A lone phenylalanine, set among glycine-rich and proline-rich loops and short helices, marks this site on a (2Fe-2S)-binding protein from Planctomycetota. The binder is a nanobody.

Target: MDLEAKICYCFHVTRRKLANFIRLNRPKVASQLSECGGAGTGCGWCIPFLKQLHQQAVDGGETELERLSPAEYERRRAAYVRAGKGTPPPGATPLPPEG

Starting nanobody: QLQLVESGGGLVQAGGSLRLSCTASGRPHLMGWFRQGPGKEREFVARIFVNTGNTYYADSVKGRFTISRDNAKNTLYLQMNSLKSEDTAVYYCAANGEDSFAGFYDFESWGKGTRVTVSS

Predicted starting complex, target first:
Amino acid sequence: MDLEAKICYCFHVTRRKLANFIRLNRPKVASQLSECGGAGTGCGWCIPFLKQLHQQAVDGGETELERLSPAEYERRRAAYVRAGKGTPPPGATPLPPEG
Amino acid sequence: QLQLVESGGGLVQAGGSLRLSCTASGRPHLMGWFRQGPGKEREFVARIFVNTGNTYYADSVKGRFTISRDNAKNTLYLQMNSLKSEDTAVYYCAANGEDSFAGFYDFESWGKGTRVTVSS
Repeated sequence: MDLEAKICYCFHVTRRKLANFIRLNRPKVASQLSECGGAGTGCGWCIPFLKQLHQQAVDGGETELERLSPAEYERRRAAYVRAGKGTPPPGATPLPPEG
Repeated sequence: QLQLVESGGGLVQAGGSLRLSCTASGRPHLMGWFRQGPGKEREFVARIFVNTGNTYYADSVKGRFTISRDNAKNTLYLQMNSLKSEDTAVYYCAANGEDSFAGFYDFESWGKGTRVTVSS
């Protein structure tokens, strides 16, 4: 997923915004990325990817985002939410239709 | 775990105002207010990030309620104006420490609550 891709669908936080936040603020722990527009504090789907982005900034390497399209990312988030694993707040990106 | 103590609840007439307070121990990163009305599920009211001051409100309270904090006192406030009977609830303070993402509805630490009754 490129820099314009949305990572947090609940608060509309892009990869670019997260990358800039990390560069400017140098968060000590991954959860501090939540100060970037509230990322990770909605349905919770993006938390593993936020942890990967933080780890990438600390010691390099790749994230799962390098192997995902925005469409597949959105579909997997929809499955996560429909499985009851997290609840999007009001104003979150609507889930795509099933099937 | 953070310790959270709410105060300021009471009986108020519709159209009136009330300010709730919540004093936190430790170092909260994200704080919020939730409420549970009679026979209802607990619902989100408002939240604030400690460092940036960024806020988020439920639509039902937007324009009437204001969340704020006093950093020196480590105290969270909820200013409630134009109160309606529908605002009658137990109001809970909630917080997360620095090391937690905790979801929009899932805070790690909760106060015992303070009761607000809005009479018509």

All structures here, and the binding outcomes drawn from them, are computed rather than measured. Numbering runs sequentially along each chain, without an antibody scheme. Each candidate carries substitutions in the parent, the best binder so far.

## Tyrosine at 29, proline at 98

How do p.His29Tyr in CDR1 and p.Glu98Pro in CDR3 affect the binder? The candidate is predicted to outperform the parent, and both are kept. His29 hydrogen-bonds to target Ser34 and Glu35. The longer tyrosine keeps the Ser34 bond, reaches the Ser31 and Gln32 backbone, and rests against Gln32 and Glu35. Binder Pro98 preserves a backbone bond to target Ser31. Neither substitution can be credited alone.

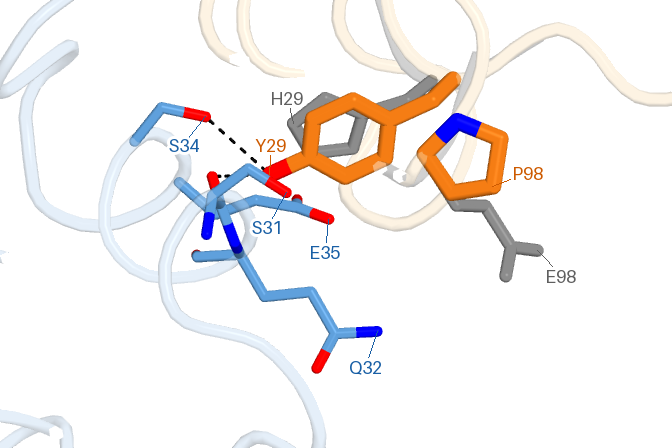
Here p.His29Tyr and p.Glu98Pro appear with old side chains gray, new ones orange, and target Ser31, Gln32, Ser34 and Glu35 blue. Only one of the repeated predictions is pictured each time, with dashes for its possible hydrogen bonds; the description keeps to bonds found in a majority of the models.

## Valine at 105

Does p.Tyr105Val, in CDR3, weaken binding? Yes, predicted binding is far weaker. The tyrosine lies against target Thr87, whereas the valine candidate cannot be placed reliably. Valine may be too short for that loop.

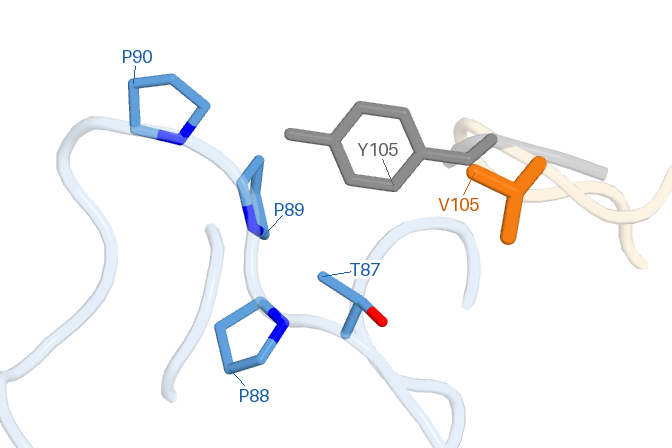
The p.Tyr105Val substitution is shown with target Thr87 to Pro90.

## Methionine at 104

How does binding shift, if at all, with p.Phe104Met in CDR3? The prediction shifts sharply downward. Methionine still touches target Phe11, Gly42 and Pro89, but of the backbone bonds to Thr41 and Gly42, only the first survives. A flat, rigid ring may seat the backbone better.

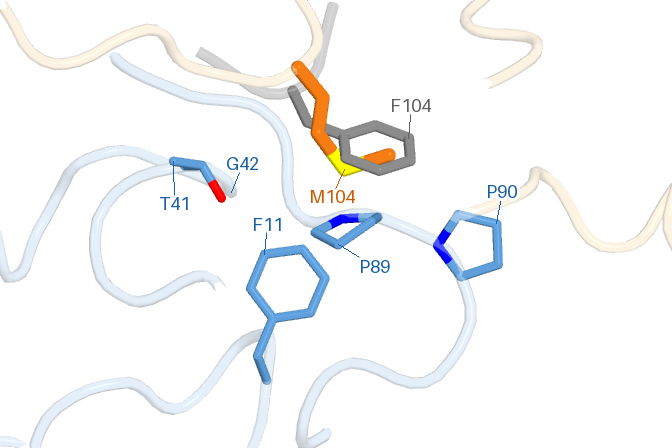
Target Phe11, Thr41, Gly42 and Pro89 accompany p.Phe104Met.

## Aspartate at 51

Is p.Asn51Asp, in CDR2, a downgrade? Yes, a large predicted downgrade. Asparagine hydrogen-bonds to target Glu35, while aspartate yields no dependable pose, plausibly because two negative charges would meet.

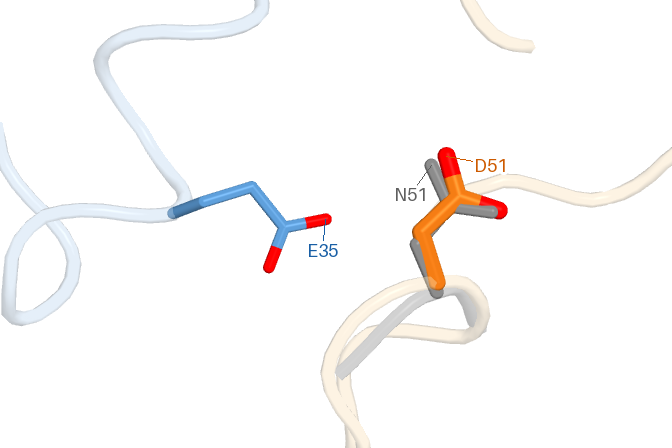
Target Glu35 is drawn with p.Asn51Asp.

## Proline at 103

Is the binder improved by p.Gly103Pro in CDR3? It appears not; modelled binding worsens. Glycine grazes target Thr41 and Gly42, while proline meets Ile47. Binder Tyr56 gains target Pro89, but binder Phe104 loses target Phe11, suggesting that the stiffer backbone displaces the neighbouring ring.

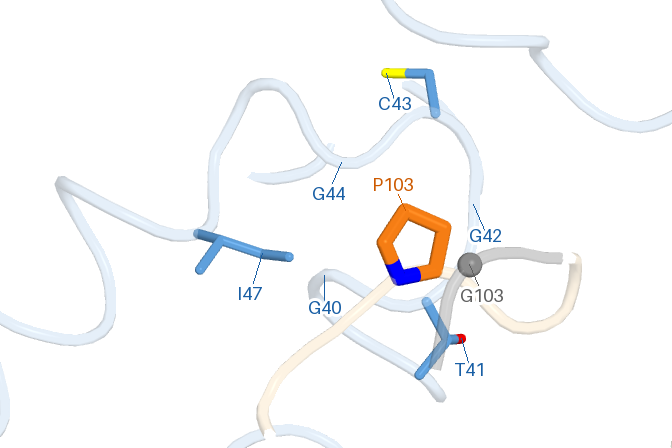
The view shows p.Gly103Pro with target Gly40 to Gly44 and Ile47.

## Glutamine at 56

What does p.Tyr56Gln, at the edge of CDR2, do? The candidate is expected to outperform the parent, and replaces it. Tyrosine contacts target Phe11 and bonds to the Pro90 backbone, whereas glutamine only brushes Phe11. Binder Tyr29 also loses target Glu35. These losses do not explain the gain.

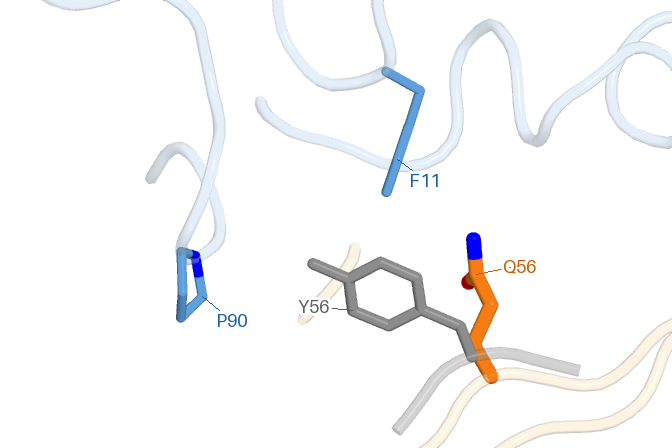
Target Phe11 and Pro90 appear with p.Tyr56Gln.

## Lysine at 49, asparagine at 101

Do p.Phe49Lys in CDR2 and p.Phe101Asn in CDR3 weaken binding? Yes, greatly in the prediction, which finds no reliable pose. Binder Phe49 covers target Ser34 and Glu35, and binder Phe101 nestles among target Ala30, Ser31, Ser34, Gly40, Ile47, Leu50 and Lys51. Polar replacements probably forfeit this packing, though their effects cannot be separated.

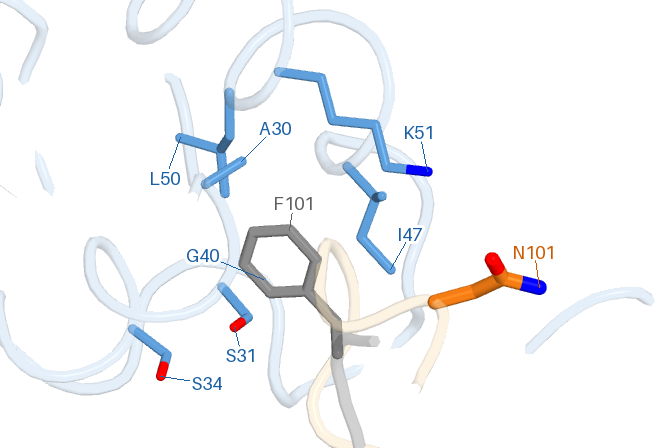
Laid onto the parent's pose, p.Phe101Asn appears with target Ala30, Ser34, Ile47 and Leu50.

## Arginine at 54, tyrosine at 98

Does binding shift with p.Asn54Arg in CDR2 and p.Pro98Tyr? Predicted binding stays about level, and the parent stands. Arginine gives up a faint contact with target Glu35. Tyrosine keeps the backbone bond to target Ser31 and adds packing against Val29 and Gln32, while binder Thr52 loses target Glu35. Gains and losses may cancel.

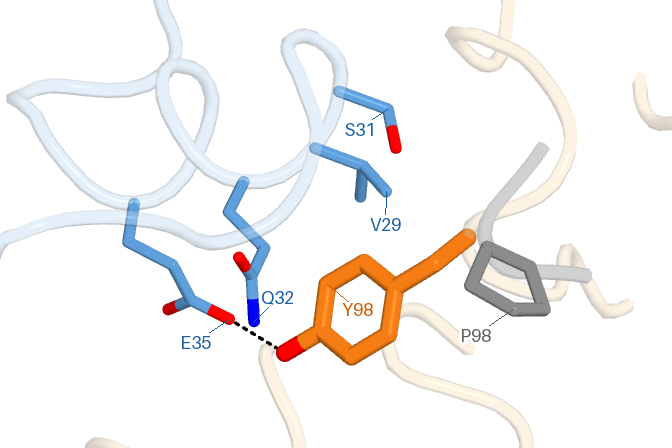
Target Val29, Ser31, Gln32 and Glu35 accompany p.Pro98Tyr.

## Tryptophan at 105

Should p.Tyr105Trp count as a downgrade? Yes, a large one by prediction. Tryptophan extends tyrosine's contacts with target Thr87 and Pro89 to Pro88 and Pro90, and bonds to the Thr87 backbone. However, binder Phe104 trades target Gly42 for Pro90, and binder Phe101 loses target Ser34. The bigger ring may pull its neighbours out of place.

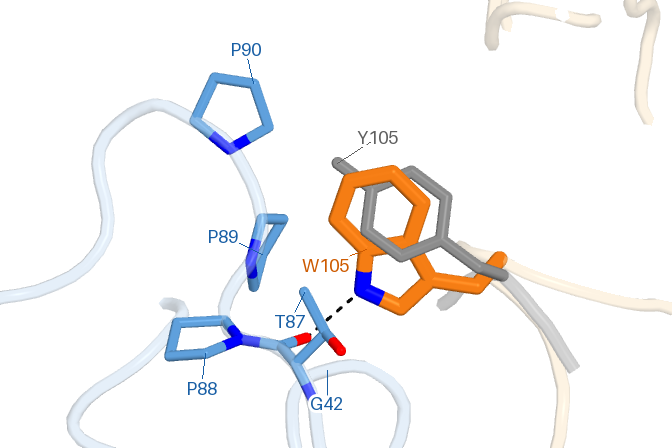
The view shows p.Tyr105Trp with target Gly42 and Thr87 to Pro90.

## Glycine at 104

Does p.Phe104Gly improve the binder? Apparently not; computed binding falls steeply, with no trustworthy pose. Glycine removes the ring that spans target Phe11, Gly42 and Pro89, and may also loosen the binder's loop.

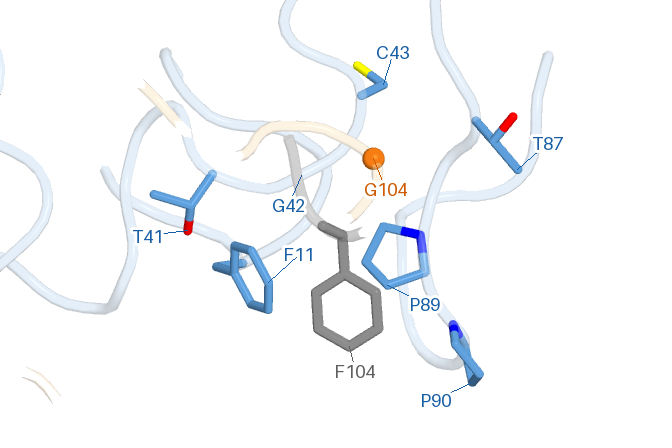
Laid onto the parent's pose, p.Phe104Gly appears with target Phe11, Thr41, Gly42 and Pro89.

## Isoleucine at 105

How does p.Tyr105Ile compare with the parent? It is predicted to underperform badly. Tyrosine's packing against target Thr87 and Pro89 disappears, and binder Phe104 loses target Phe11, although binder Asn51 gains a bond to target Glu35. Hydrophobicity alone seems insufficient here.

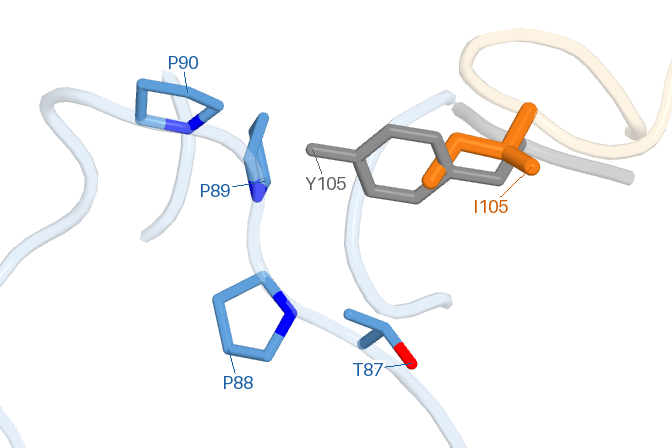
Target Thr87 to Pro90 are drawn with p.Tyr105Ile.

## Histidine at 101, arginine at 104

Does a candidate with p.Phe101His and p.Phe104Arg bind less well? Yes, far less well as modelled, and its placement is uncertain. The parent's rings occupy largely nonpolar spots by target Ile47 and Phe11 respectively, which probably suit polar or charged groups poorly. Either substitution could be responsible.

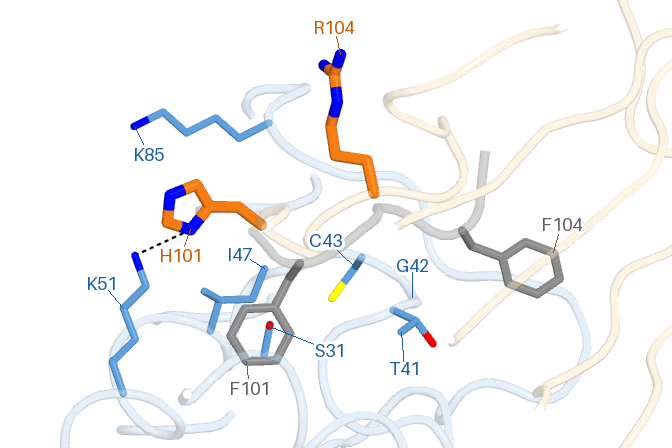
Target Ser31, Thr41, Ile47 and Lys85 accompany p.Phe101His and p.Phe104Arg.

## Leucine at 104

Which way, if any, does p.Phe104Leu move binding? Predicted binding moves far downward. Leucine retains target Phe11, Pro89 and the Thr41 bond, but loses both packing and backbone bonding with Gly42. Binder Tyr29 gains contacts with target Ser31, Gln32 and Ser34, apparently without compensating. Like methionine, leucine seems a poor stand-in for the ring.

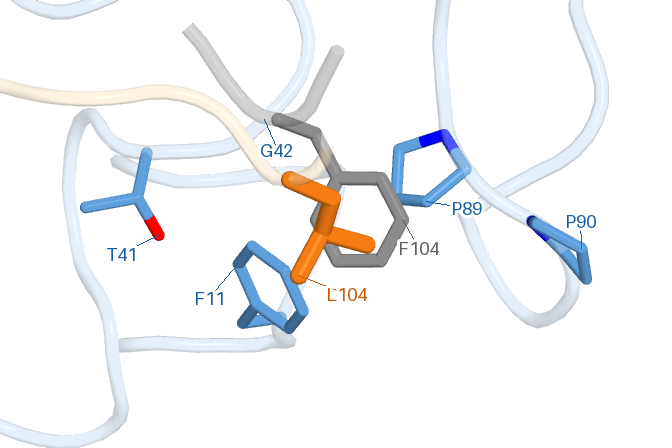
The view shows p.Phe104Leu with target Phe11, Thr41, Gly42 and Pro89.

## Proline at 30, alanine at 103

Are p.Leu30Pro in CDR1 and p.Gly103Ala a downgrade together? Yes, a severe computed downgrade. Position 30 loses its light touch on target Thr41, and position 103 its touch on target Gly42. Binder Asn51 gains bonds to target Glu35, but binder Phe104 stops packing against target Gly42. Either substitution might distort the fit to this loop.

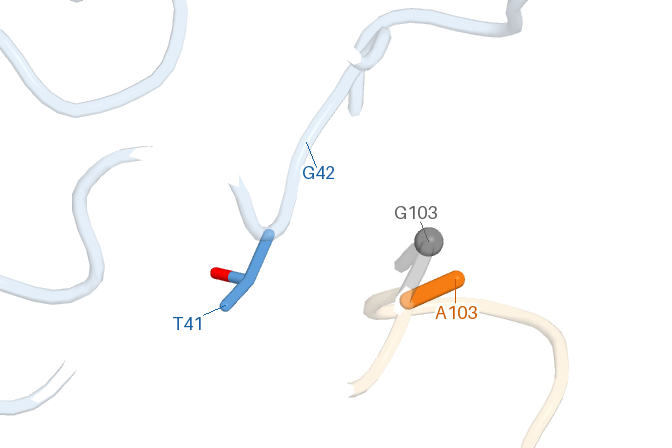
Target Thr41 and Gly42 appear with p.Gly103Ala.

## Arginine at 105

Is p.Tyr105Arg an improvement? It seems not; predicted binding is much worse. Arginine keeps target Thr87 but loses Pro89, while binder Phe104 exchanges target Phe11 and Gly42 for Pro90. Tyrosine may help brace that neighbouring ring.

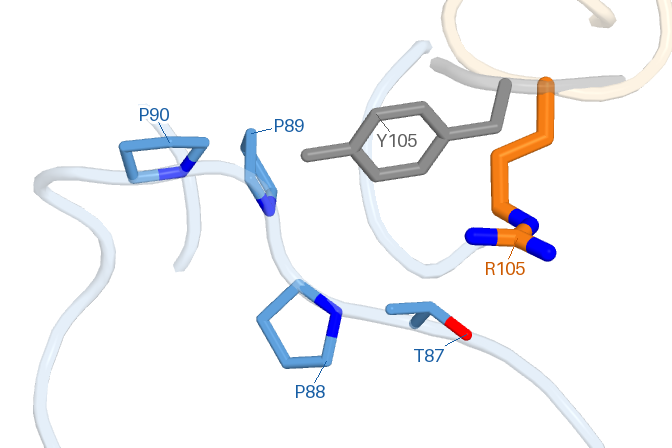
Target Thr87 to Pro90 accompany p.Tyr105Arg.

## Tyrosine at 56, lysine at 105

What is the effect of p.Gln56Tyr with p.Tyr105Lys? The candidate is expected to fall far short of the parent, and has no convincing pose. It reverses the favorable substitution near target Phe11 and removes the ring beside Thr87 and Pro89, so both may contribute.

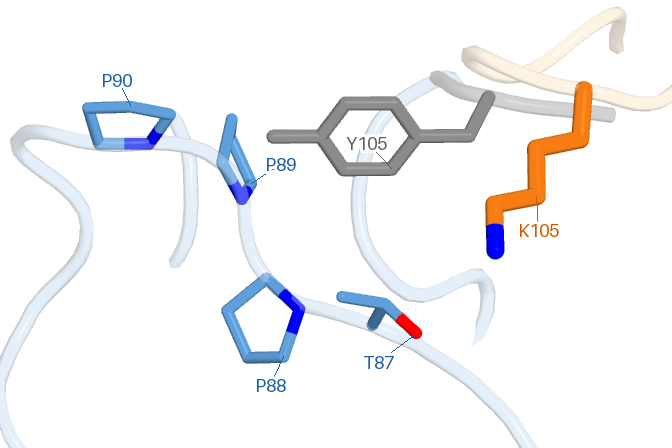
The view shows p.Tyr105Lys with target Thr87 to Pro90.

## Glycine at 98, aspartate at 104

Is binding weaker with p.Pro98Gly and p.Phe104Asp? Yes, far weaker in the model. Glycine keeps the backbone bond to target Ser31, but the pose moves, and aspartate abandons phenylalanine's contacts to skim target Lys85 and Gly86. Binder Tyr105 loses target Thr87 and Pro89, and binder Phe101 loses target Ser34. This fits other results at 104, though glycine may contribute.

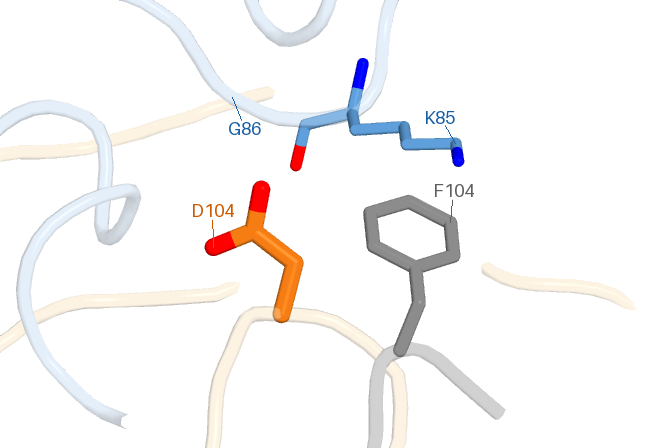
With the parent laid onto the new pose, p.Phe104Asp appears by target Lys85 and Gly86.

## Arginine at 29

Does p.Tyr29Arg shift binding? The prediction drops steeply. In this parent, tyrosine only brushes target Ser31, Ser34, Glu35 and Thr41. Arginine leans on Ser31 and bonds to Ser34, and binder Asn54 gains a bond to the target's Glu35 backbone. Yet binder Phe104 loses its bond to target Thr41 and its packing against Gly42, which may matter more.

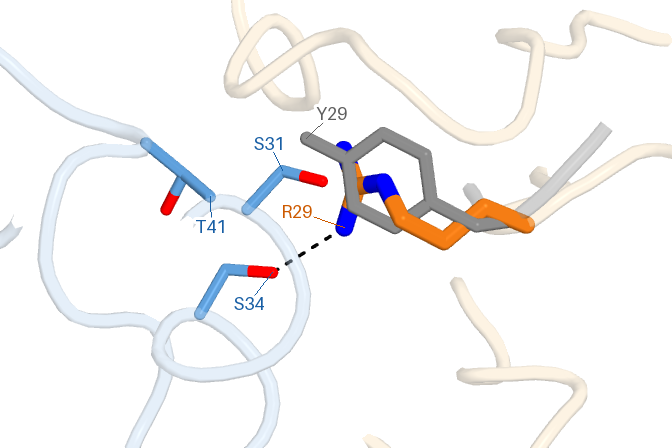
Target Ser31, Ser34 and Thr41 are drawn with p.Tyr29Arg.

## Histidine at 100

Is p.Ser100His, in CDR3, a downgrade? No, it is a predicted upgrade, and is kept. Serine grazes target Ser31, histidine makes no lasting contact, and binder Tyr105 loses target Pro89. The contacts leave this gain unexplained.

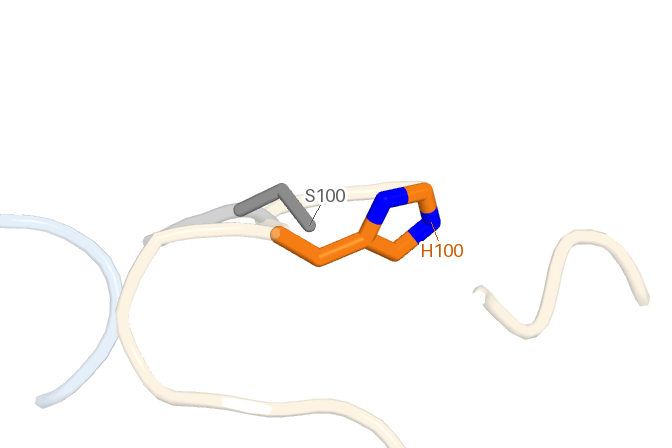
The p.Ser100His substitution is shown with no target residue near enough to draw.

## What the target wants

The best design carries p.His29Tyr, p.Tyr56Gln, p.Glu98Pro and p.Ser100His. Its interface is confidently modelled, and it is predicted to bind far better than the starting nanobody.

Final nanobody: QLQLVESGGGLVQAGGSLRLSCTASGRPYLMGWFRQGPGKEREFVARIFVNTGNTQYADSVKGRFTISRDNAKNTLYLQMNSLKSEDTAVYYCAANGPDHFAGFYDFESWGKGTRVTVSS

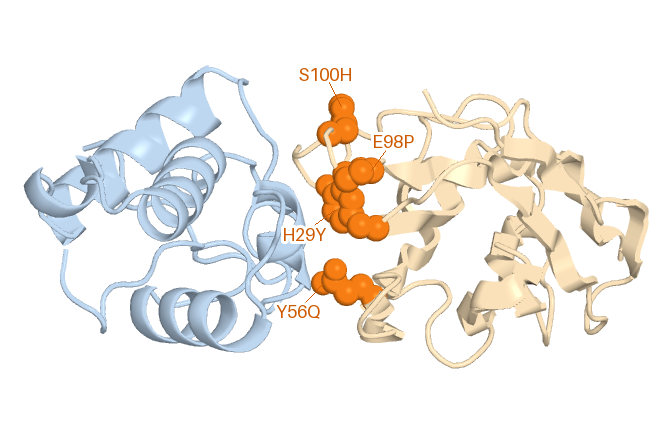
The final complex shows the target pale blue, the binder pale orange, and side chains that differ from the start as orange spheres.

The predictions favor three aromatic residues in the binder's CDR3. Phe104 lies against target Phe11, Gly42 and Pro89 while pairing its backbone with Thr41 and Gly42, and even methionine or leucine serves poorly. Binder Tyr105 rests by target Thr87 and outperforms the smaller, larger and charged replacements tried. Binder Phe101 fills the patch by target Ala30, Ile47 and Leu50, though it is never varied alone.

Around this core, the models favor neutral hydrogen-bond partners, binder Asn51 and Thr52, for target Glu35. Binder Phe49 packs alongside, and binder Arg47 bonds to target Thr41. The preferred binder also has tyrosine at 29, glutamine at 56, histidine at 100 and glycine at 103, while the backbone bond from 98 survives several side chains.

The predictions argue against aspartate at 51, arginine at 29, and extra contacts gained at the cost of unseating binder Phe104.